Minibinder designs against ribosome-binding factor A

Target, ribosome-binding factor A from a Flavobacteriales bacterium: MENRRQQKIAKVLKQDLAVLFQRESRTMFNGAFITVTSVRVTADLSYAKVHLSIMGKNDENILETVKTKSVEIRTIIAKQVRHQMRKVPNFQFYIDDSLDYYEQIDELLKK

Starting minibinder, 66 residues in three helices: DSEDEIIDKVQELAQKFLDAMQSGDKDAAKYWYAQGKALLESNGATRLMKNFKIYVKTILEMNEDQ

A model of the two together, with the target as the first chain:
Amino acid sequence: MENRRQQKIAKVLKQDLAVLFQRESRTMFNGAFITVTSVRVTADLSYAKVHLSIMGKNDENILETVKTKSVEIRTIIAKQVRHQMRKVPNFQFYIDDSLDYYEQIDELLKK
Amino acid sequence: DSEDEIIDKVQELAQKFLDAMQSGDKDAAKYWYAQGKALLESNGATRLMKNFKIYVKTILEMNEDQ
């Protein structure tokens, strides 16, 4: 169970990573639609485990591109959040293979 | 239909869904979601269906927070 500080960091990183993946879709990720589904920060605040859903051609290559650029991605995020956090965790990226997303969409669309 | 063609089509439908949500047109958003779902069902594209639904849900949750 994450503590309050881990949760605050995870929320900021999820938002800023989502913006980065949308902004750089064409330039860095071959037009793939990359969604951040979760961010979990380790208790020592050293790592952020980021789960992604990739809707794009050659999605295995896109995941490898994200992993290869992880230091560059961290550098970009660190500049964007420097006023909110002094030290940004290192990112570890994974594919989200969860199965339970579709039941909730109809509920959200009714509002 | 090749997998790449299906991916191109679903990305187009996903973009139309996002555009509709950003303009506040929830009826159009429902239409584009249904079109994407139908496309992926007719092609048996289970992994793309999961990814499409994750994309749509994420946009809906962002809209809820406004």
């Amino acid at each position: 169970m994450e503590n309050r500080r881990q949760q605050k960091i995870a929320k900021v990183l999820k938002q800023d990573l989502a913006v980065l993946f949308q902004r750089e879709s064409r330039t860095m990720f071959n037009g793939a639609f990359i969604t951040v589904t979760s961010v979990r920060v380790t208790a020592d605040l050293s790592y952020a485990k980021v789960h992604l859903s990739i809707m794009g051609k050659n999605d295995e290559n896109i995941l490898e591109t994200v992993k290869t650029k992880s230091v560059e991605i961290r550098t970009i995020i660190a500049k964007q959040v420097r006023h909110q956090m002094r030290k940004v965790p290192n990112f570890q990226f994974y594919i989200d293979d969860s199965l339970d997303y579709y039941e909730q969409i109809d509920e959200l669309l009714k509002k | 239909d090749s997998e790449d063609e299906i991916i191109d089509k679903v990305q187009e439908l996903a973009q139309k869904f996002l555009d509709a949500m950003q303009s506040g047109d929830k009826d159009a958003a429902k239409y584009w979601y249904a079109q994407g779902k139908a496309l992926l069902e007719s092609n048996g594209a289970t992994r793309l269906m999961k990814n499409f639904k994750i994309y749509v849900k994420t946009i809906l949750e962002m809209n809820e927070d406004q």

The starting site centred on the target's strand residues F33, T35, S53, I54 and M55, which met binder helices 1 and 3. Helix 1 also reached target loop residues G31, G56 and K57, while helices 2 and 3 lay against the target's C-terminal stretch around Y101, I105 and L109. All structures and effects here were computed by structure prediction, not measured. Each design was made from the best one so far, the incumbent, and compared with it.

Design 1. K53V and Y55Q, both in helix 3, were predicted to impair binding severely. Binder K53 had rested against target Y102 and I105, and binder Y55 against target F33 and M55. The variant could not be placed reliably. Exchanging an aromatic ring for a polar amide beside two hydrophobic residues was a plausible cost, though K53V may have shared the blame.

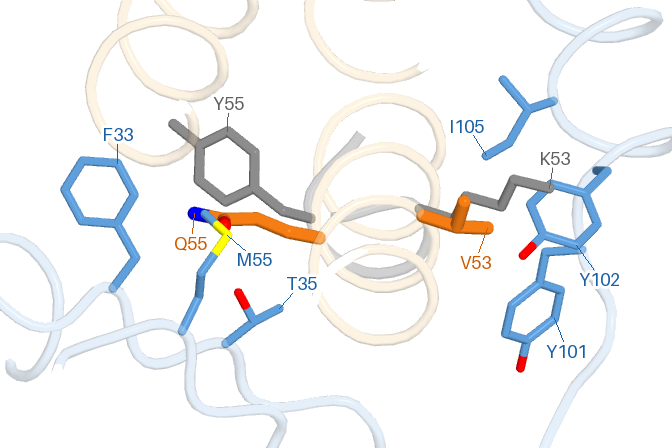
K53V and Y55Q near target F33, M55, Y102 and I105, with old side chains gray, new ones orange and target residues blue. These views use one predicted model apiece and draw its polar contacts as dashes; the text goes by what most predictions agree on, which may be fewer bonds.

Design 2. I7V in helix 1 and E41K in helix 2 were predicted to improve binding. The smaller valine kept the isoleucine's contacts with target G56 and K57, and position 41 had no lasting target contact with either charge. Binder N51 gained packing against target I54, while binder K53 lost target Y102. These small changes did not clearly explain the gain. Both replacements were carried forward.

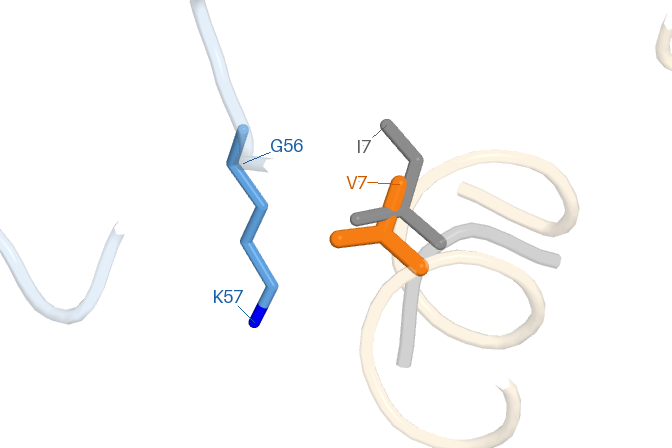
I7V beside target G56 and K57.

Design 3. Together, Q11L and Q15H in helix 1 were predicted to impair binding greatly. Binder Q11 had hydrogen-bonded to the backbone of target G31 and M55. Leucine lay against target F33 and M55, but its side chain could not replace those bonds, a likely part of the loss. Binder position 15 touched target F33 before and after. Neither replacement was kept.

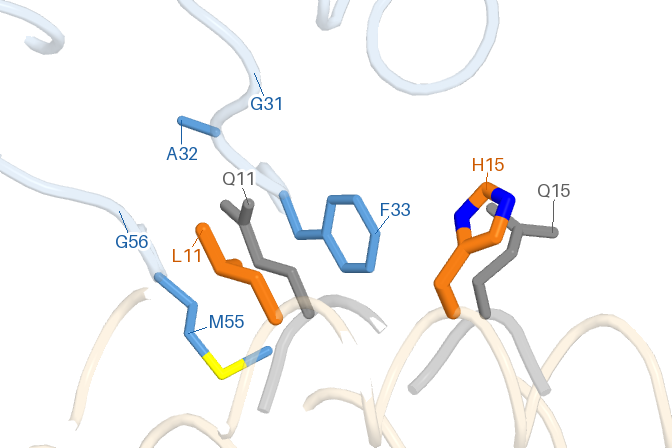
Q11L and Q15H with target G31, F33 and M55.

Design 4. Pairing Q11L with I59V in helix 3 was predicted to impair binding, and the incumbent stayed. Leucine again traded the bonds to the target backbone for nonpolar contact, while neither residue at binder position 59 steadily touched the target. With design 3, this suggested that position 11 needed its amide while it faced target G31 and M55.

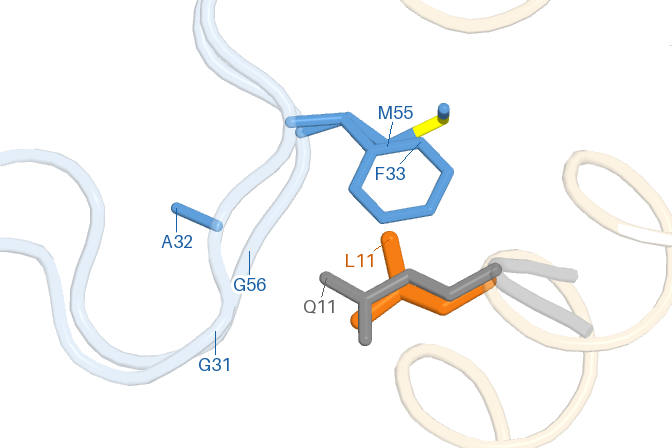
Q11L among target G31, A32, F33, M55 and G56.

Design 5. Q15Y in helix 1 and K57L in helix 3 left predicted binding about unchanged. Tyrosine met target F33, as glutamine had. Binder position 57 kept target I105 and exchanged target Y101 for Q104, and binder K53 regained target Y102. Leucine may simply have stood in for the hydrocarbon part of lysine. The pair was not adopted.

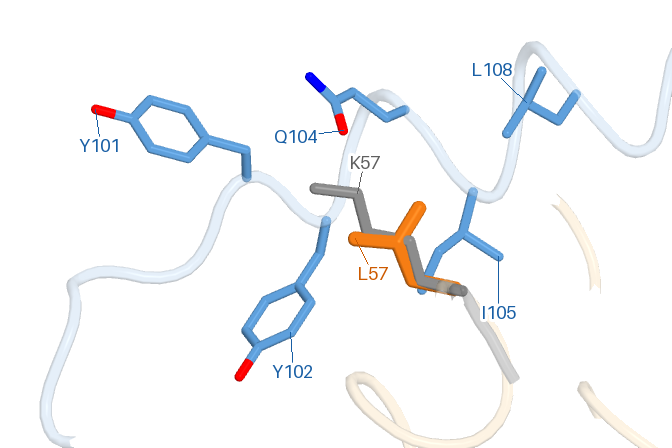
Binder K57L near target Y101, Q104 and I105.

Design 6. V7D and A14F, both in helix 1, were predicted to impair binding sharply and were dropped. Binder V7 had sat against target G56 and K57, and binder A14 against target F33. No dependable arrangement emerged for the variant. Aspartate may have been costly to bury, even beside a lysine, or phenylalanine too large for a space that had held a methyl group.

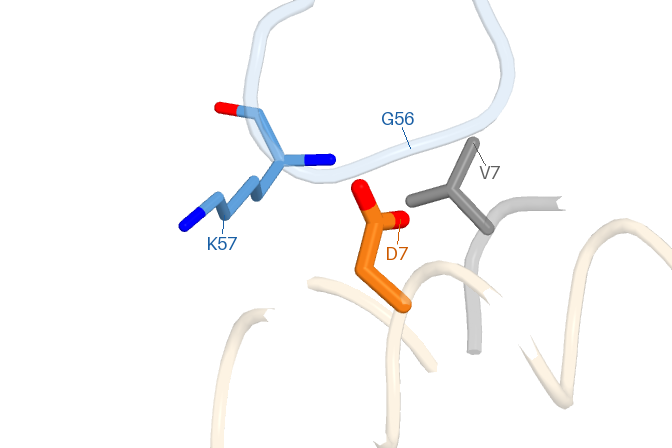
V7D next to target G56 and K57.

Design 7. The combination of D4T in helix 1 and L48R in helix 3 was predicted to impair binding heavily. Threonine still touched target K57. Binder L48 had only grazed target M55, arginine only grazed target G56, and binder V10 lost its contact with M55. Both replacements made the binder more positive near target K57, which may have been unfavorable, but the contacts hardly explained so large a loss. The incumbent stood.

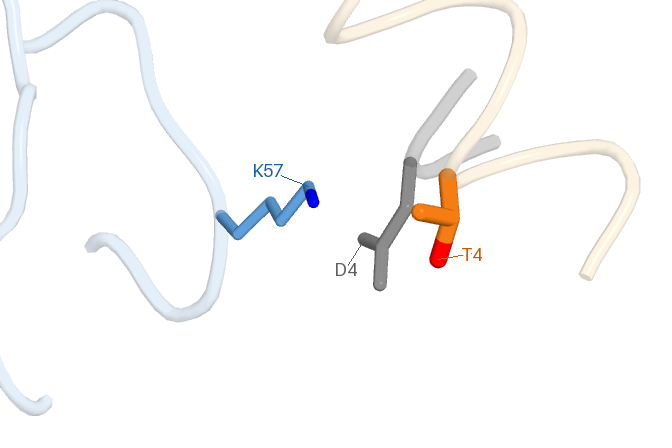
D4T beside target K57.

Design 8. D8E in helix 1 with K53L in helix 3 was predicted to impair binding. Glutamate preserved the salt bridge to target K57 and added packing there, while leucine kept target I105 and also reached Y102. Since contacts were gained, they offered no clear reason for the decline. Both replacements were set aside.

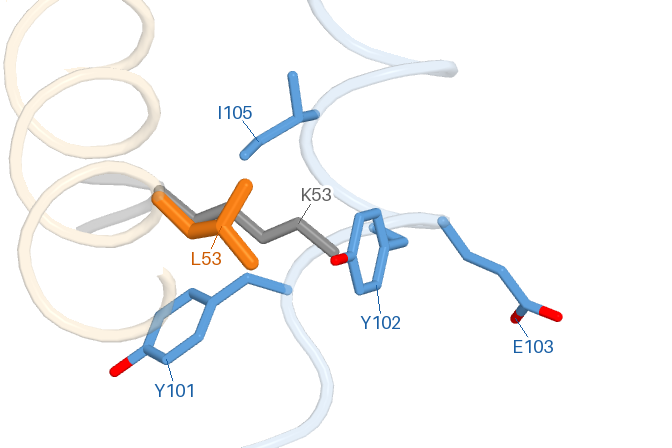
K53L with target Y101, Y102, E103 and I105.

Design 9. I54F and V56I in helix 3 were predicted to make little difference to binding. Binder position 54 left target S53 and Y101 for K14, T35, T37 and L99, while position 56 stayed on target I105. The binder shifted, perhaps to accommodate the ring: its Q11 gained a hydrogen bond to target S25 and lost the one to M55, and its L18 reached target V19. Gains and losses apparently balanced, and the incumbent remained.

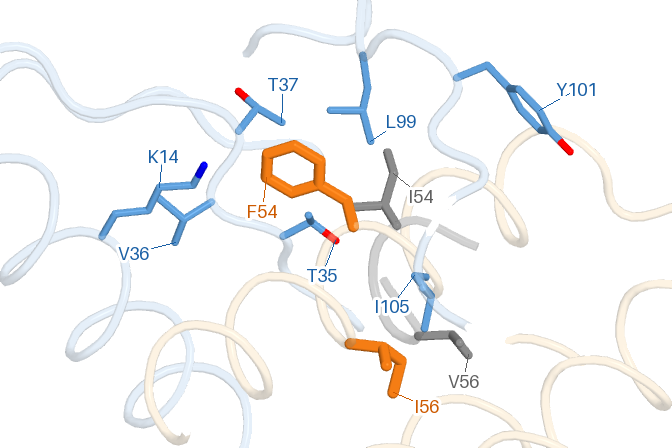
I54F and V56I near target K14, T35, T37, L99 and I105.

Design 10. N51W and K57I in helix 3 were predicted to impair binding severely. Binder N51 had hydrogen-bonded to target S53 and the backbone of target I54, and binder K57 had leaned on target Y101 and I105. The variant's placement was uncertain, and it was discarded. Because design 5 had tolerated leucine at position 57, the likelier cause was a bulky tryptophan in a spot suited to a small amide.

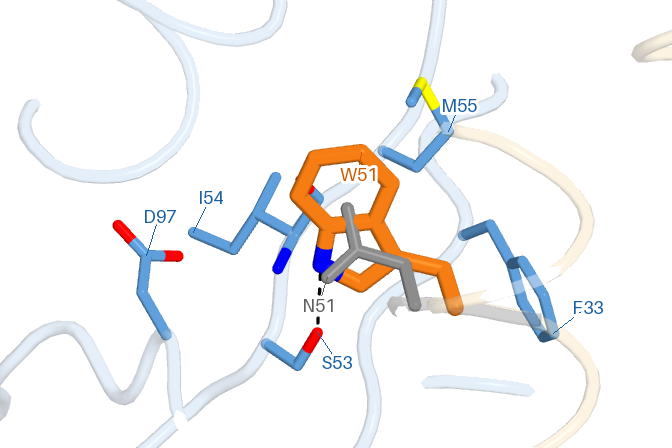
N51W with target F33, S53, I54 and M55.

Design 11. Y55F and V56A in helix 3 were predicted to improve binding greatly. The binder moved, and the ring at position 55 left target F33 and M55 for A18 and Q22 on a target helix. Binder V56 had touched target I105, whereas alanine had no stable partner. Binder Q11 gave up its bond to target G31 and bonded to target Q22. Removing the hydroxyl may have let the ring settle against the helix, and trimming position 56 may have loosened the old arrangement, but neither effect was isolated. This became the incumbent.

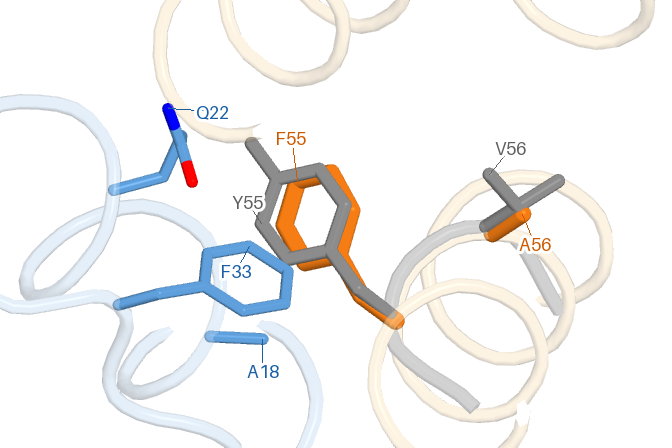
Y55F and V56A near target A18, Q22 and F33, with the old binder laid onto the new pose.

Design 12. E3R and Q11L in helix 1 were predicted to improve binding, and both were carried forward. Binder E3 had only brushed target M55, whereas arginine hydrogen-bonded to the backbone of target G56. Leucine gave up glutamine's side-chain bonds to target Q22 and S25, kept the bond from its own backbone to Q22, and nestled against target S25, G31, A32 and F33. Binder L48 also gained target F33. Q11L had accompanied losses in designs 3 and 4, so its new surroundings probably suited it better, although E3R could have supplied the gain.

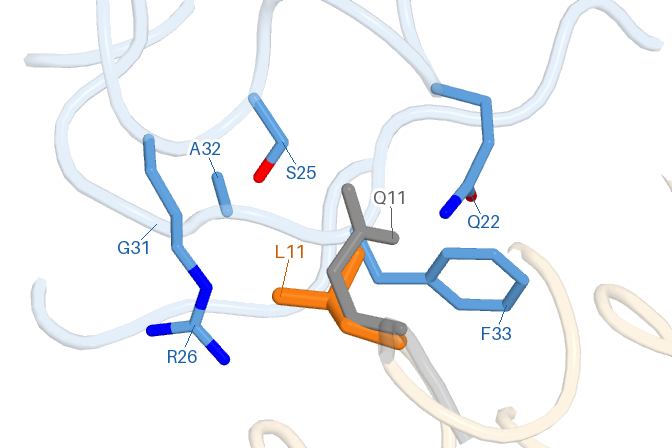
Q11L among target Q22, S25, G31, A32 and F33.

Design 13. L18Y in helix 1 and T58Q in helix 3 were predicted to impair binding strongly. Binder L18 had covered target V19, Q22 and R23, but tyrosine found no lasting contact. Binder position 58 moved from target K14 and Q15 to A18 and T35, bonding to the backbone of target V36. The binder shifted, its V7 returning to target G56 and K57. The larger side chains may have fitted poorly against the target helix, and neither was kept.

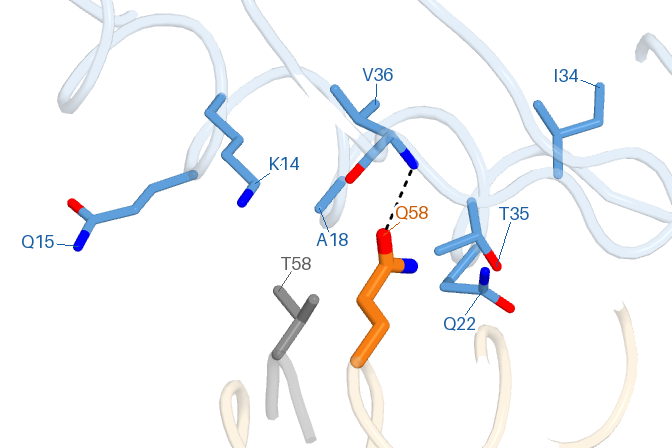
T58Q near target K14, Q15, A18, T35 and V36.

Design 14. L11Q and F55Y, which restored two starting residues, were predicted to impair binding by a wide margin. Both resumed their original contacts, glutamine with the backbone of target G31 and M55 and tyrosine with target F33 and M55. Binder L18 lost target V19 and R23. Since glutamine had been compatible with the newer pose in design 11, tyrosine seemed the likelier cause of the reversal, which binder A56 did not prevent. The incumbent was retained.

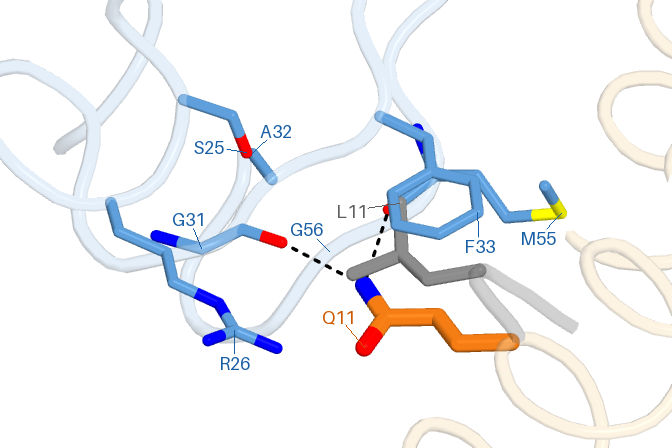
L11Q with target S25, G31, F33 and M55.

Design 15. Q15H in helix 1 combined with Y33I in helix 2 was predicted to impair binding greatly. Binder Q15 had lightly touched target Q22 and R23, and binder Y33 had no regular partner. In a shifted pose, histidine met target F33 and isoleucine met target L109, echoing the starting design. Binder R3 lost its bond to target G56, and binder L11 lost target S25. The new contacts apparently did not compensate, and the pair was dropped.

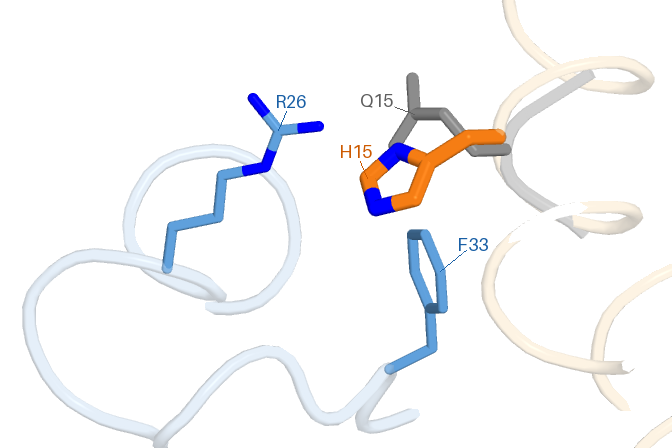
Binder Q15H near target R26 and F33, with the old binder superimposed on the new pose.

Design 16. K9G in helix 1 and N51K in helix 3 were predicted to impair binding. Binder N51 had lain against target F33 and T35 and hydrogen-bonded to S53. Lysine instead bonded to the backbone of target I54 and formed salt bridges with target D59 and D97, while the binder shifted and lost contacts made by its R3, D4 and V10. Position 9 made no steady contact either way, though glycine could have weakened its helix. The incumbent held.

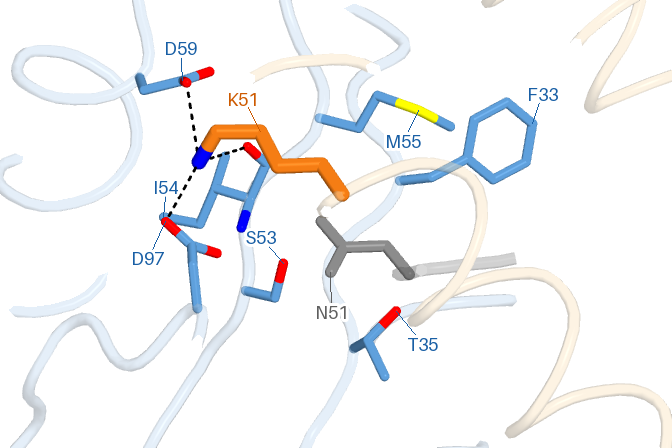
N51K with target F33, T35, S53, D59 and D97.

Design 17. With E64R as its partner in helix 3, N51K was again predicted to impair binding. Lysine paired with target D59, and arginine reached target L108, where glutamate had made no lasting contact. The binder shifted and lost the same helix 1 contacts. This repetition pointed to N51K, whose salt bridges may have come at the expense of a better overall fit. Neither replacement was adopted.

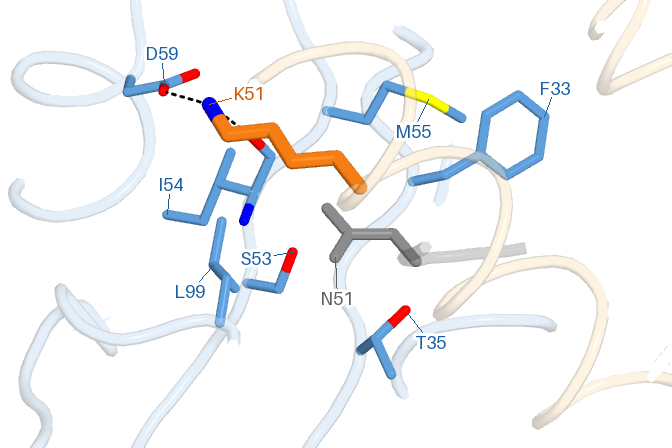
N51K with target S53, I54, M55, D59 and L99.

Design 18. Q15H in helix 1 and Y33F in helix 2 were predicted to impair binding sharply and were not kept. Histidine touched target F33 and hydrogen-bonded to R26, while phenylalanine lay on target I105 and L109. The binder moved much as in design 15, again losing the bond from its R3 to target G56. All three designs containing Q15H fared far worse, which cast suspicion on histidine, although it was never tested alone.

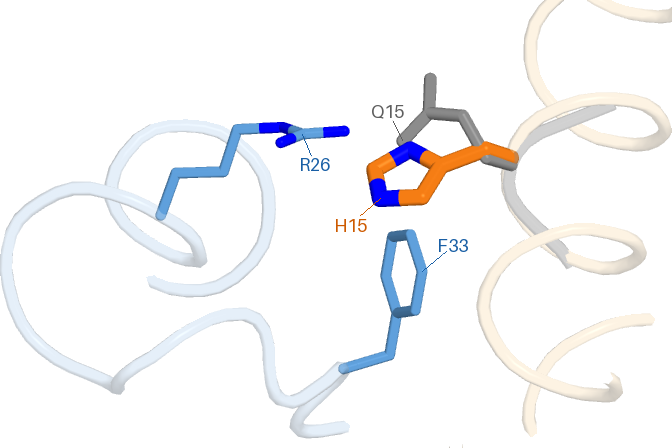
Binder Q15H beside target R26 and F33, with the old binder overlaid on the new pose.

Design 12 was the best overall, carrying E3R, I7V, Q11L, E41K, Y55F and V56A. Its interface was modelled with confidence, and it was predicted to bind far better than the start.

Final sequence: DSRDEIVDKVLELAQKFLDAMQSGDKDAAKYWYAQGKALLKSNGATRLMKNFKIFAKTILEMNEDQ

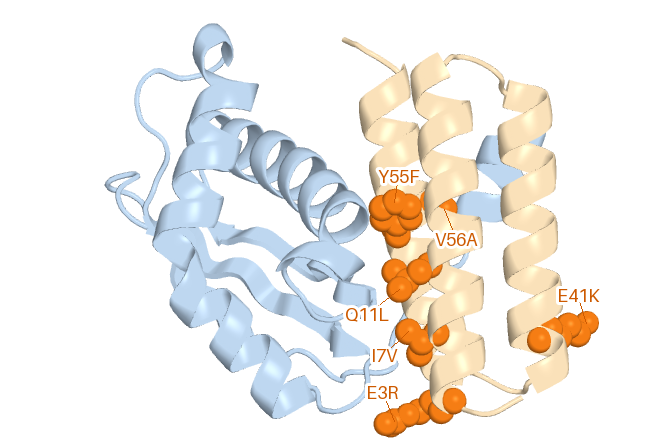
The whole final complex, with the target pale blue, the binder pale orange and side chains that differ from the start as orange spheres.

The predictions favored a binder that spanned the target's strands around F33 and its helix from K14 to R26. On the strand side, nonpolar binder V10, L11, L48 and F52 surrounded target F33, binder I54 met target T35, and the small amide of binder N51 bonded to target S53. On the helix side, the favored residues were phenylalanine at binder position 55 against target A18 and Q22, leucine at 18 against target V19, and a compact threonine at 58 against target K14 and Q15. Polar contacts completed the modelled interface: binder R3 bonded to the backbone of target G56, and binder D8 and D19 formed salt bridges with target R26 and R23, respectively.

In that pose, the predictions disfavored designs with tyrosine at binder position 55, larger polar residues at 18 and 58, lysine at 51 or histidine at 15, all of which drifted toward the starting contacts. In the earlier pose, they also disfavored designs with added charge at 7 or 48, or large rings at 14 or 51. Because replacements always came in pairs, these single-position preferences remained inferences, and position 11 suggested that they could change when the binder moved.